# Nanobody swaps against nucleoid-associated protein HY22_11970

Target, the bacterial nucleoid-associated protein HY22_11970: MQLKDMAGMLKQVQQMSQKMEEVQRELEKITVSGEAGGGMVKVVANGKQRILKIDIEKDLLKPEEVDMAQDLIVAAVNKALEESTRVAQEEMVKITGGLMQGGGMDFLKDLNLGS

Starting nanobody, numbered sequentially along the chain: EVQLVESGGGLVQPGGSLRLSCAASGFTFNDNDFIHWVRRAPGKGEELVARLYLDKGTTYYADSVKGRFTISADISKNTAYLQMNSLRVEDTAVYYCARERIIYRDGYPPDLEGHWGQGTLVTVSS

A model of the two together, with the target as the first chain:
């Protein structure tokens, strides 16, 4: 492997790293939501799977409603996380899908250098 | 397939009453169902009007309708209802019935399955 081939590969790695940082910044800005129980629980998350807000109706905050409240919270959080995953996958494809040029890009993706 | 069909809408004078029906087909209401009535006034967003959790019979009402509206269900007829009394002009909207069912599967967290009807128009006018 010649020196200029190494330099070209390094530049491609740097460009992919910049793209991955862009994806992360965009995902933090995207918000998604999940609801359960006809709105008894509403959850907002971002594209990085961070829960930003949970709104719970006061009637669920009674001791006798604990089991139902827990079930609804789990369901609403998981719906919000499903949406977060969907938008993250879409954003990843949008930003990195155009980087599939030449034989070297599959190699870079397999190395998972953004972890 | 699964359907919810609303009926009972129409024109009524302020102070009057209407009873909306929501007939289910393709499934039977059960204890894991939440039944909702949601309304959309012209040019406005959606408002949750009432909700019924069939297991415990627990209800929720928006502040704007408390004391005037009653949600109920008749399981033998597979139908939910919204009794609307003391109607006001601001109650004018398309009313939608919705159902949300809690799904329990071994090894999985609780999940939800939801369906909406097509709506019925309620107009409150002199």
């Amino acid at each position: 492997m010649q020196l200029k081939d190494m330099a070209g590969m390094l530049k491609q790695v740097q460009q992919m790293s910049q793209k991955m940082e862009e994806v992360q910044r965009e995902l933090e800005k995207i918000t998604v939501s999940g609801e359960a129980g006809g709105g008894m629980v509403k959850v907002v998350a971002n594209g990085k799977q961070r829960i930003l807000k949970i709104d719970i109706e006061k009637d669920l905050l009674k001791p006798e409603e604990v089991d139902m409240a827990q079930d609804l919270i789990v369901a609403a959080v998981n719906k919000a996380l499903e949406e977060s995953t969907r938008v993250a996958q879409e954003e990843m494809v949008k930003i990195t899908g155009g980087l599939m040029q030449g034989g070297g890009m599959d190699f870079l993706k397999d190395l998972n250098l953004g972890s | 397939e699964v359907q919810l069909v609303e009926s009972g809408g129409g024109l009524v004078q302020p102070g009057g009453s209407l009873r909306l029906s929501c007939a289910a087909s393709g499934f039977t209401f059960n204890d894991n169902d939440f039944i909702h009535w949601v309304r959309r006034a012209p040019g406005k967003g959606e408002e949750l009007v009432a909700r019924l959790y069939l297991d415990k019979g627990t209800t929720y009402y928006a502040d704007s309708v408390k004391g005037r509206f009653t949600i109920s269900a008749d399981i033998s007829k597979n139908t939910a209802y919204l009794q609307m009394n003391s109607l006001r002009v601001e109650d004018t909207a398309v009313y939608y019935c919705a159902r949300e069912r809690i799904i329990y599967r071994d090894g999985y967290p609780p999940d939800l399955e939801g369906h909406w009807g097509q709506g019925t128009l309620v107009t409150v006018s002199s």

All structures and binding effects described here are computed predictions rather than measurements.

## Trial 1

What does E100R, a charge reversal in the binder's CDR3, do?

Predicted affinity is lower. E100 hydrogen-bonds to the backbone of target loop residues G37 and G38, whereas the variant has no reliable pose. Arginine probably cannot replace the carboxylate as a hydrogen-bond acceptor. The starting design remains the reference, the best so far.

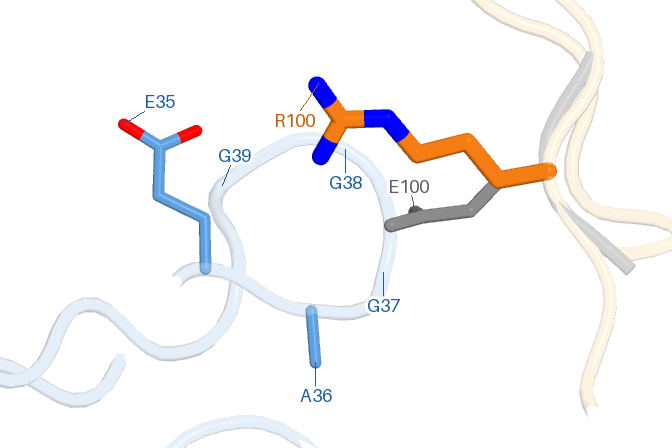
E100R is overlaid on the earlier pose near target G37 and G38, with the old side chain gray, the new one orange and target residues blue. Throughout, dashed lines are the polar contacts of just the one model drawn; the text goes by what most predictions agree on, which may be fewer bonds.

## Trial 2

How does the CDR2 swap K56I fare?

It brings a large predicted gain and becomes the reference. Lysine's salt bridge to target E65 and hydrogen bond to the E64 backbone give way to isoleucine packing against D59 and E65. Other binder residues may contribute: N32 now meets target M68, while Y53 touches target M40 and hydrogen-bonds to E65.

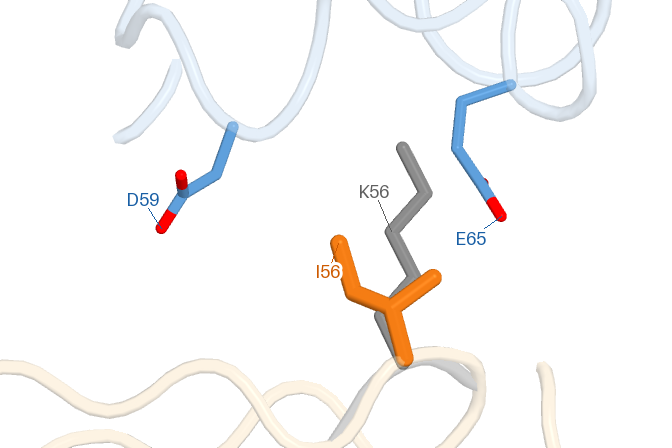
K56I is shown near target D59 and E65, with the old binder overlaid on the new pose.

## Trial 3

What follows from P110K in CDR3?

Predicted affinity is far lower. P110 rests against target helix residues D71 and V74, and the variant cannot be placed confidently. A compact, rigid ring may matter more here than a charge complementary to D71.

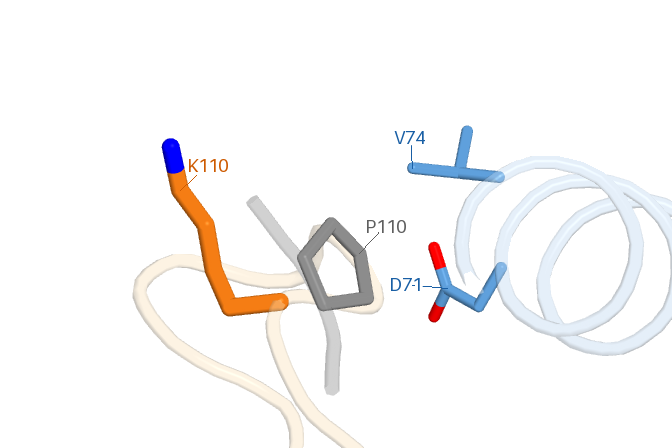
P110K is overlaid on the earlier pose beside target D71 and V74.

## Trial 4

How does Y53N in CDR2 affect the complex?

It is predicted to destabilize it. Asparagine still touches target M40 but loses tyrosine's packing and hydrogen bond with E65, probably for lack of reach. Binder N32, I56 and T58 also lose contacts, although D55 gains one with target M68.

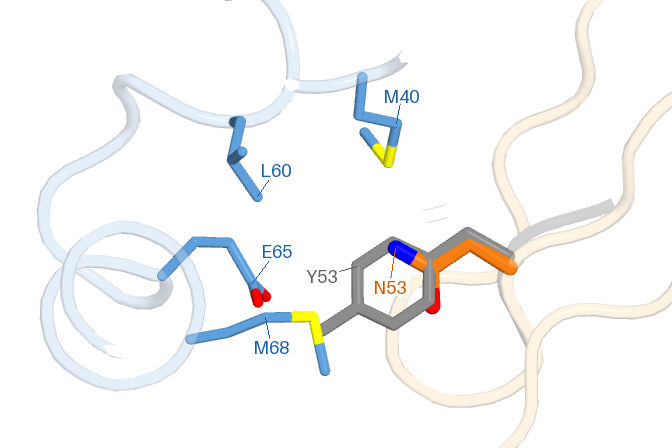
Y53N appears with target M40, E65 and M68.

## Trial 5

What happens when R51T and Y53W in CDR2 join E100I and L112I in CDR3?

The predicted loss is large, with no dependable pose. The swaps remove R51's salt bridge to target E57 and the E100 carboxylate that bonds to the target's glycine loop. They also alter side chains lying against target M40 and A75, so no single swap can be blamed.

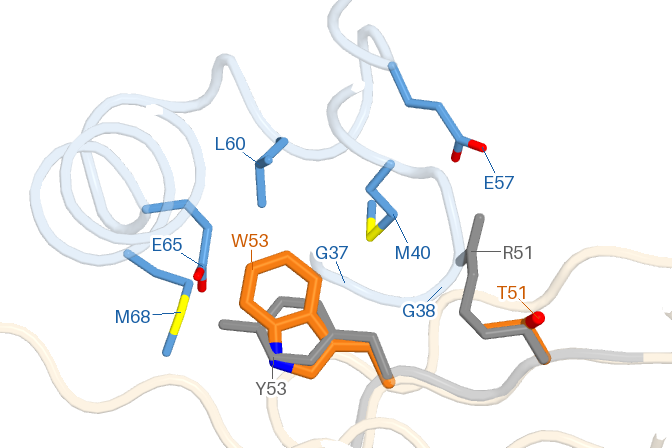
Y53W and R51T are overlaid on the earlier pose near target M40, E57 and E65.

## Trial 6

How do D55Y and I56K in CDR2 fare with I102L and P110S in CDR3?

Predicted affinity is much lower, and the pose is uncertain. Replacing D55 could ease repulsion from target E65, but the set also undoes trial 2 and changes two residues that lean on target D71. Their separate effects are unresolved.

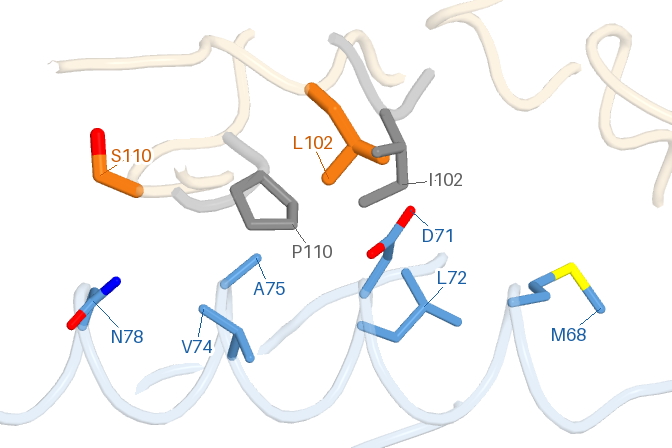
I102L and P110S appear beside target D71, L72 and V74.

## Trial 7

What does an aromatic swap in CDR3, P110Y, do?

It is predicted to destabilize the complex greatly, leaving no trustworthy pose. Since lysine fares similarly, proline's fit against target D71 and V74, or its restraint of the binder loop, seems hard to replace.

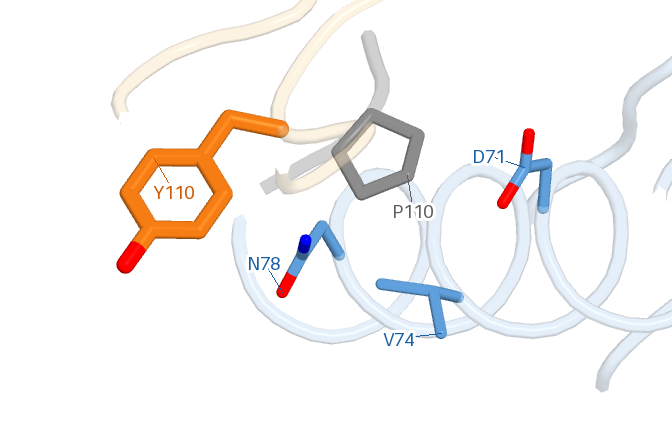
P110Y is shown with target D71, V74 and N78.

## Trial 8

What comes of G114W in CDR3?

Predicted affinity is higher, and W114 joins I56 in the reference. Neither glycine nor tryptophan touches the target consistently, and binder H36 loses its contact with target G38. The contacts do not explain this gain.

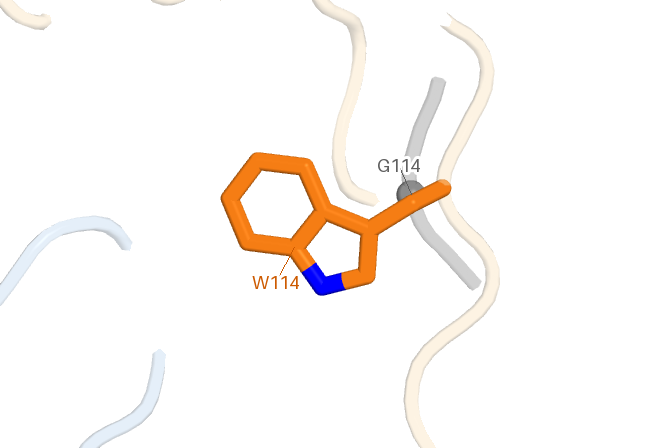
G114W is shown with no target residue close enough to draw.

## Trial 9

How does I56R in CDR2 compare with the reference?

It gives a large predicted loss. Arginine forms a salt bridge with target E65 but gives up D59, and the contacts that binder N32 and Y53 gained in trial 2 disappear. In this setting, a salt bridge apparently fails to make up for them.

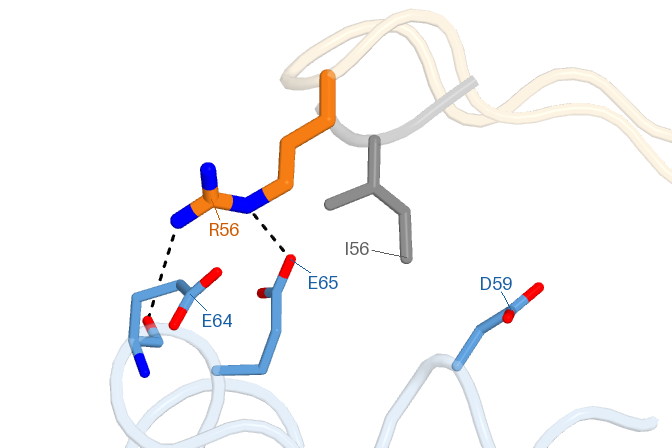
I56R appears near target D59, E64 and E65.

## Trial 10

What results from I56R and T58Y in CDR2 together with I102L and E113D in CDR3?

The set is predicted to stabilize the complex, and all four swaps enter the reference. R56 pairs with target E65 and hydrogen-bonds to the E64 backbone. Y58 keeps threonine's packing against target M40 and D59, but reaches E65 and hydrogen-bonds there instead of to D59. L102 adds contact with target M68, while D113 has no lasting partner.

Because I56R alone is unfavorable, its companions must either offset its cost or change how it fits.

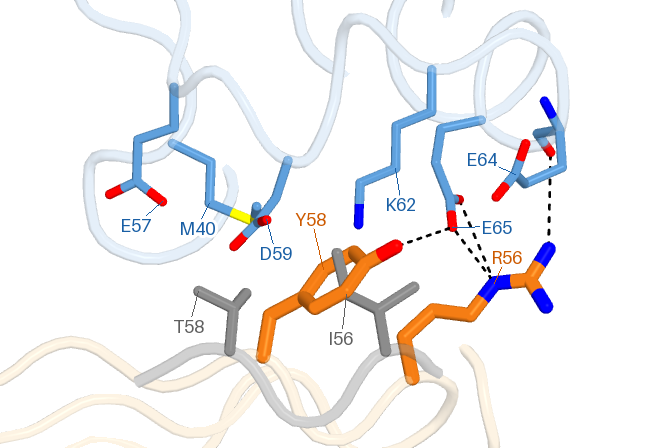
T58Y and I56R are shown with target M40, D59, E64 and E65.

## Trial 11

Does L102M in CDR3 change predicted affinity?

It is essentially unchanged, so the reference keeps leucine. Methionine loses target M68 but still lies against D71 and L72, suggesting that this helical patch accepts hydrophobic side chains of similar size.

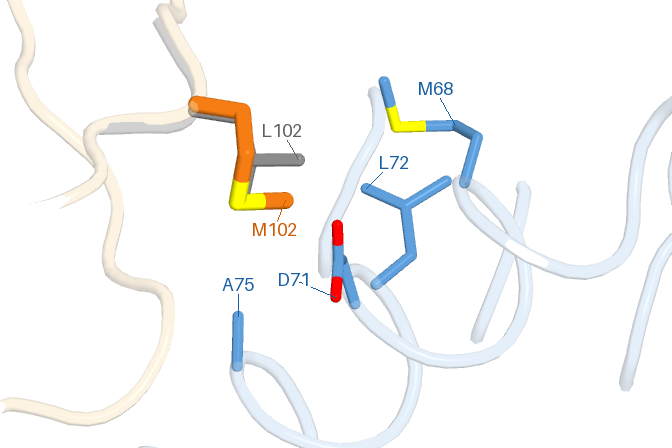
L102M appears beside target M68, D71 and L72.

## Trial 12

What is the effect of N32E, Y58T, L102W and P110N, spread across all three CDRs?

A large predicted loss follows, without a reliable pose. Binder N32 only grazes target M68, but Y58 and P110 both make steady contacts that are now at risk. Tryptophan might also crowd the target helix, though the trial cannot separate these causes.

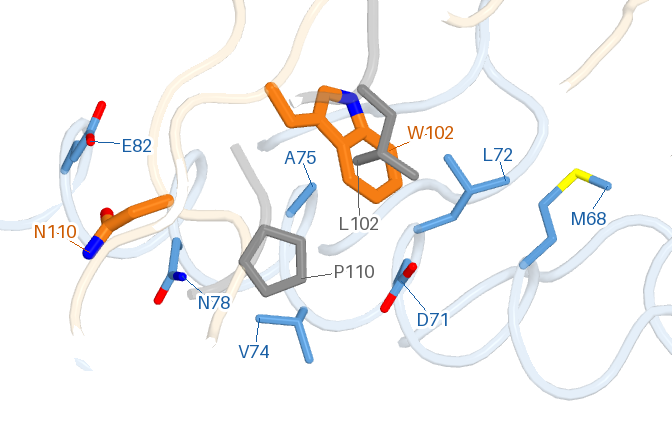
L102W and P110N are shown with target M68, D71, L72 and V74.

## Trial 13

How do R56K and Y58T in CDR2 fare alongside L102I and W114E in CDR3?

Predicted affinity is far lower. K56 keeps the salt bridge to target E65, but T58 makes no stable contact and I102 retains only target L72. E114 merely brushes target K79, which loses its salt bridge with binder D111. The cost may be shared among these changes.

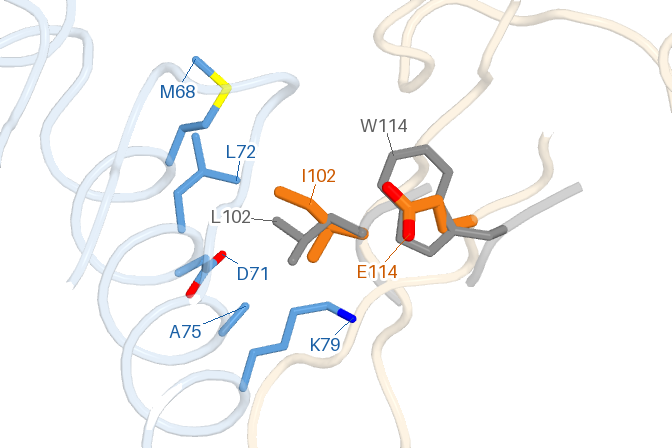
L102I and W114E appear with target M68, D71, L72 and K79.

## Trial 14

What does Y58T in CDR2 do by itself?

It is predicted to destabilize the complex greatly. Threonine keeps none of tyrosine's steady contacts with target M40, D59 and E65. Binder Y53 also loses M40, although binder F34 picks it up. As in trial 9, R56 is left beside T58, which suggests that arginine here needs support from a larger neighbor.

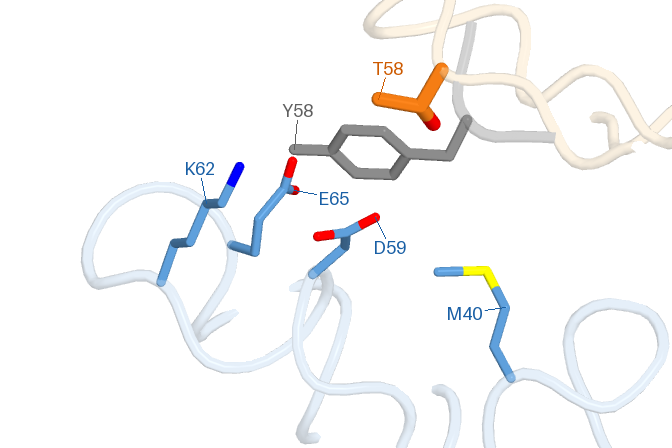
Y58T is shown near target M40, D59 and E65.

## Trial 15

What happens with F34R in CDR1, R51E and Y58L in CDR2, and L102I in CDR3?

The predicted loss is large, and no convincing pose emerges. F34R puts a charge where a ring meets target G37 and L72, while R51E turns a salt bridge with target E57 into potential repulsion. Both are plausible causes, but neither is isolated.

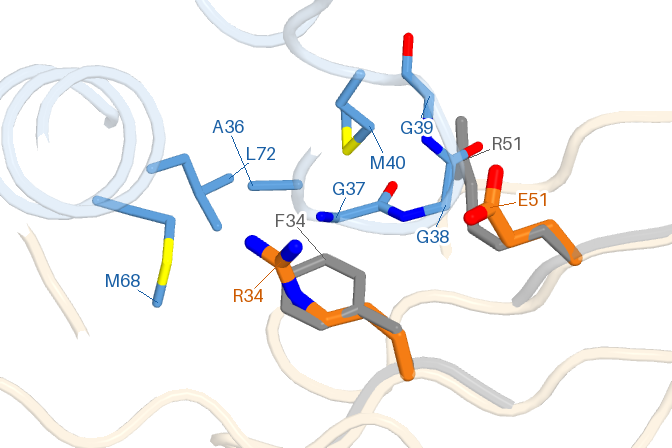
F34R and R51E are overlaid on the earlier pose near target G37, M40 and L72.

## Trial 16

How does Y58L in CDR2 fare alone?

Predicted affinity is lower, though less sharply than with threonine. Leucine touches target D59 but loses M40 and E65, and binder D55 now sits near the like-charged E65. Hydrophobic bulk seems to replace only part of what tyrosine's ring and hydroxyl provide.

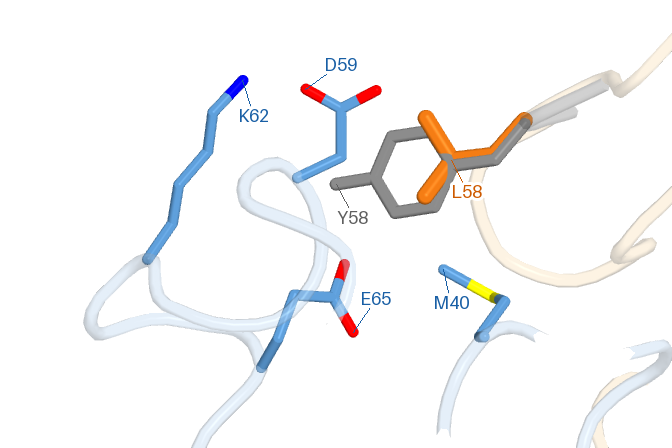
Y58L appears with target M40, D59 and E65.

## Trial 17

What do F34I, R51F, R56S and Y104F, spanning the three CDRs, do together?

They bring a large predicted loss, and the pose is unresolved. The binder gives up the charges that pair with target E57 and E65, the hydroxyl that bonds to D71, and the ring against G37 and L72. Any of these could contribute.

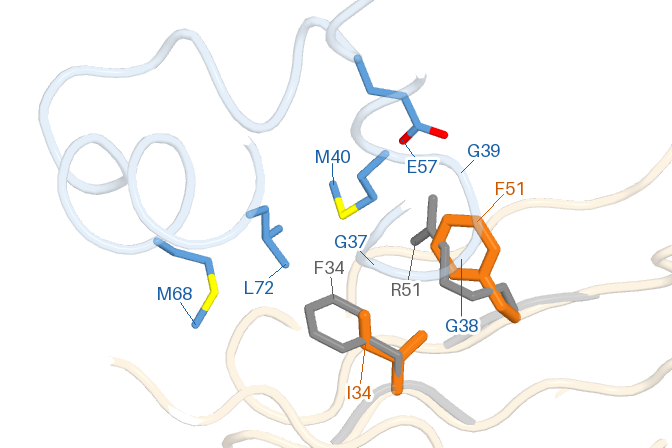
R51F and F34I are overlaid on the earlier pose near target G37, M40, E57 and L72.

## Trial 18

What is the effect of R51M in CDR2?

The swap is predicted to destabilize the complex. Methionine preserves packing against target G38 and M40, but loses the E57 salt bridge and the backbone hydrogen bonds to G37 and G38. Arginine's polar tip therefore appears to matter, and a new bond from binder Y58 to the target's D59 backbone does not compensate.

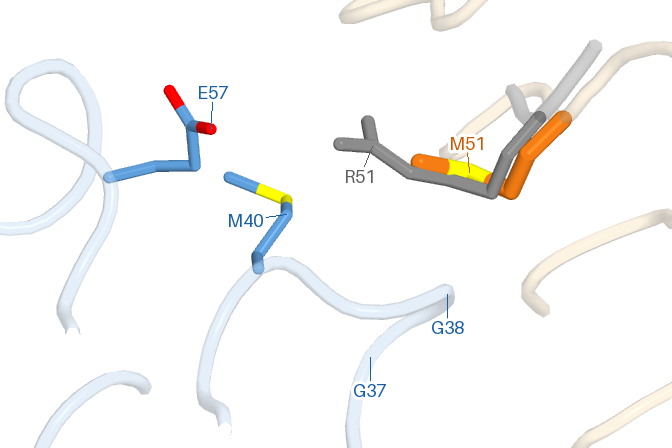
R51M is shown with target G37, G38, M40 and E57.

## What this target wants from a binder

The best design comes from trial 10 and differs from the start by K56R, T58Y, I102L, E113D and G114W. Its predicted affinity is far higher, and its interface is modelled with moderate confidence.

Final nanobody: EVQLVESGGGLVQPGGSLRLSCAASGFTFNDNDFIHWVRRAPGKGEELVARLYLDRGYTYYADSVKGRFTISADISKNTAYLQMNSLRVEDTAVYYCARERLIYRDGYPPDLDWHWGQGTLVTVSS

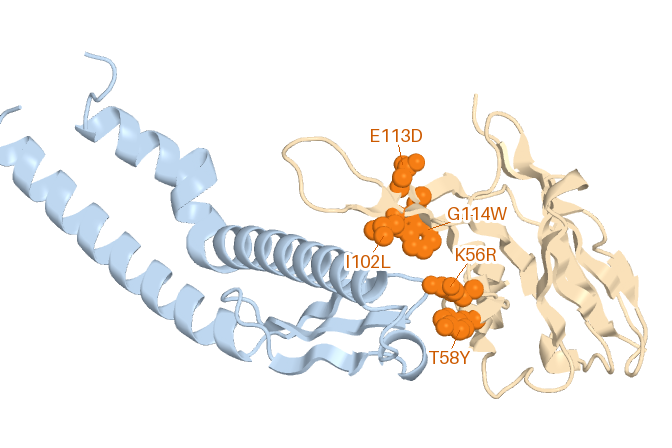
The final complex shows the target in pale blue, the binder in pale orange, and side chains that differ from the start as orange spheres.

Around the target's G37–G38 loop, the predictions favor binder side chains that hydrogen-bond to backbone: E100, and R51, which also pairs with target E57. Near target M40 and E65, they favor tyrosines at binder positions 53 and 58. Position 56 depends on context: isoleucine beats lysine and arginine beside T58, while the best design combines R56 with Y58.

Along the target helix, the predictions favor binder P110 and a medium hydrophobic residue, leucine or methionine, at 102. Binder F34, Y104, D111 and L112 also make contacts there, though none is tested alone. W114 is favored for reasons the contacts leave open.

The predictions argue against reversing the charge at binder position 100, losing the polar tip at 51, shrinking Y53 or Y58, and replacing P110.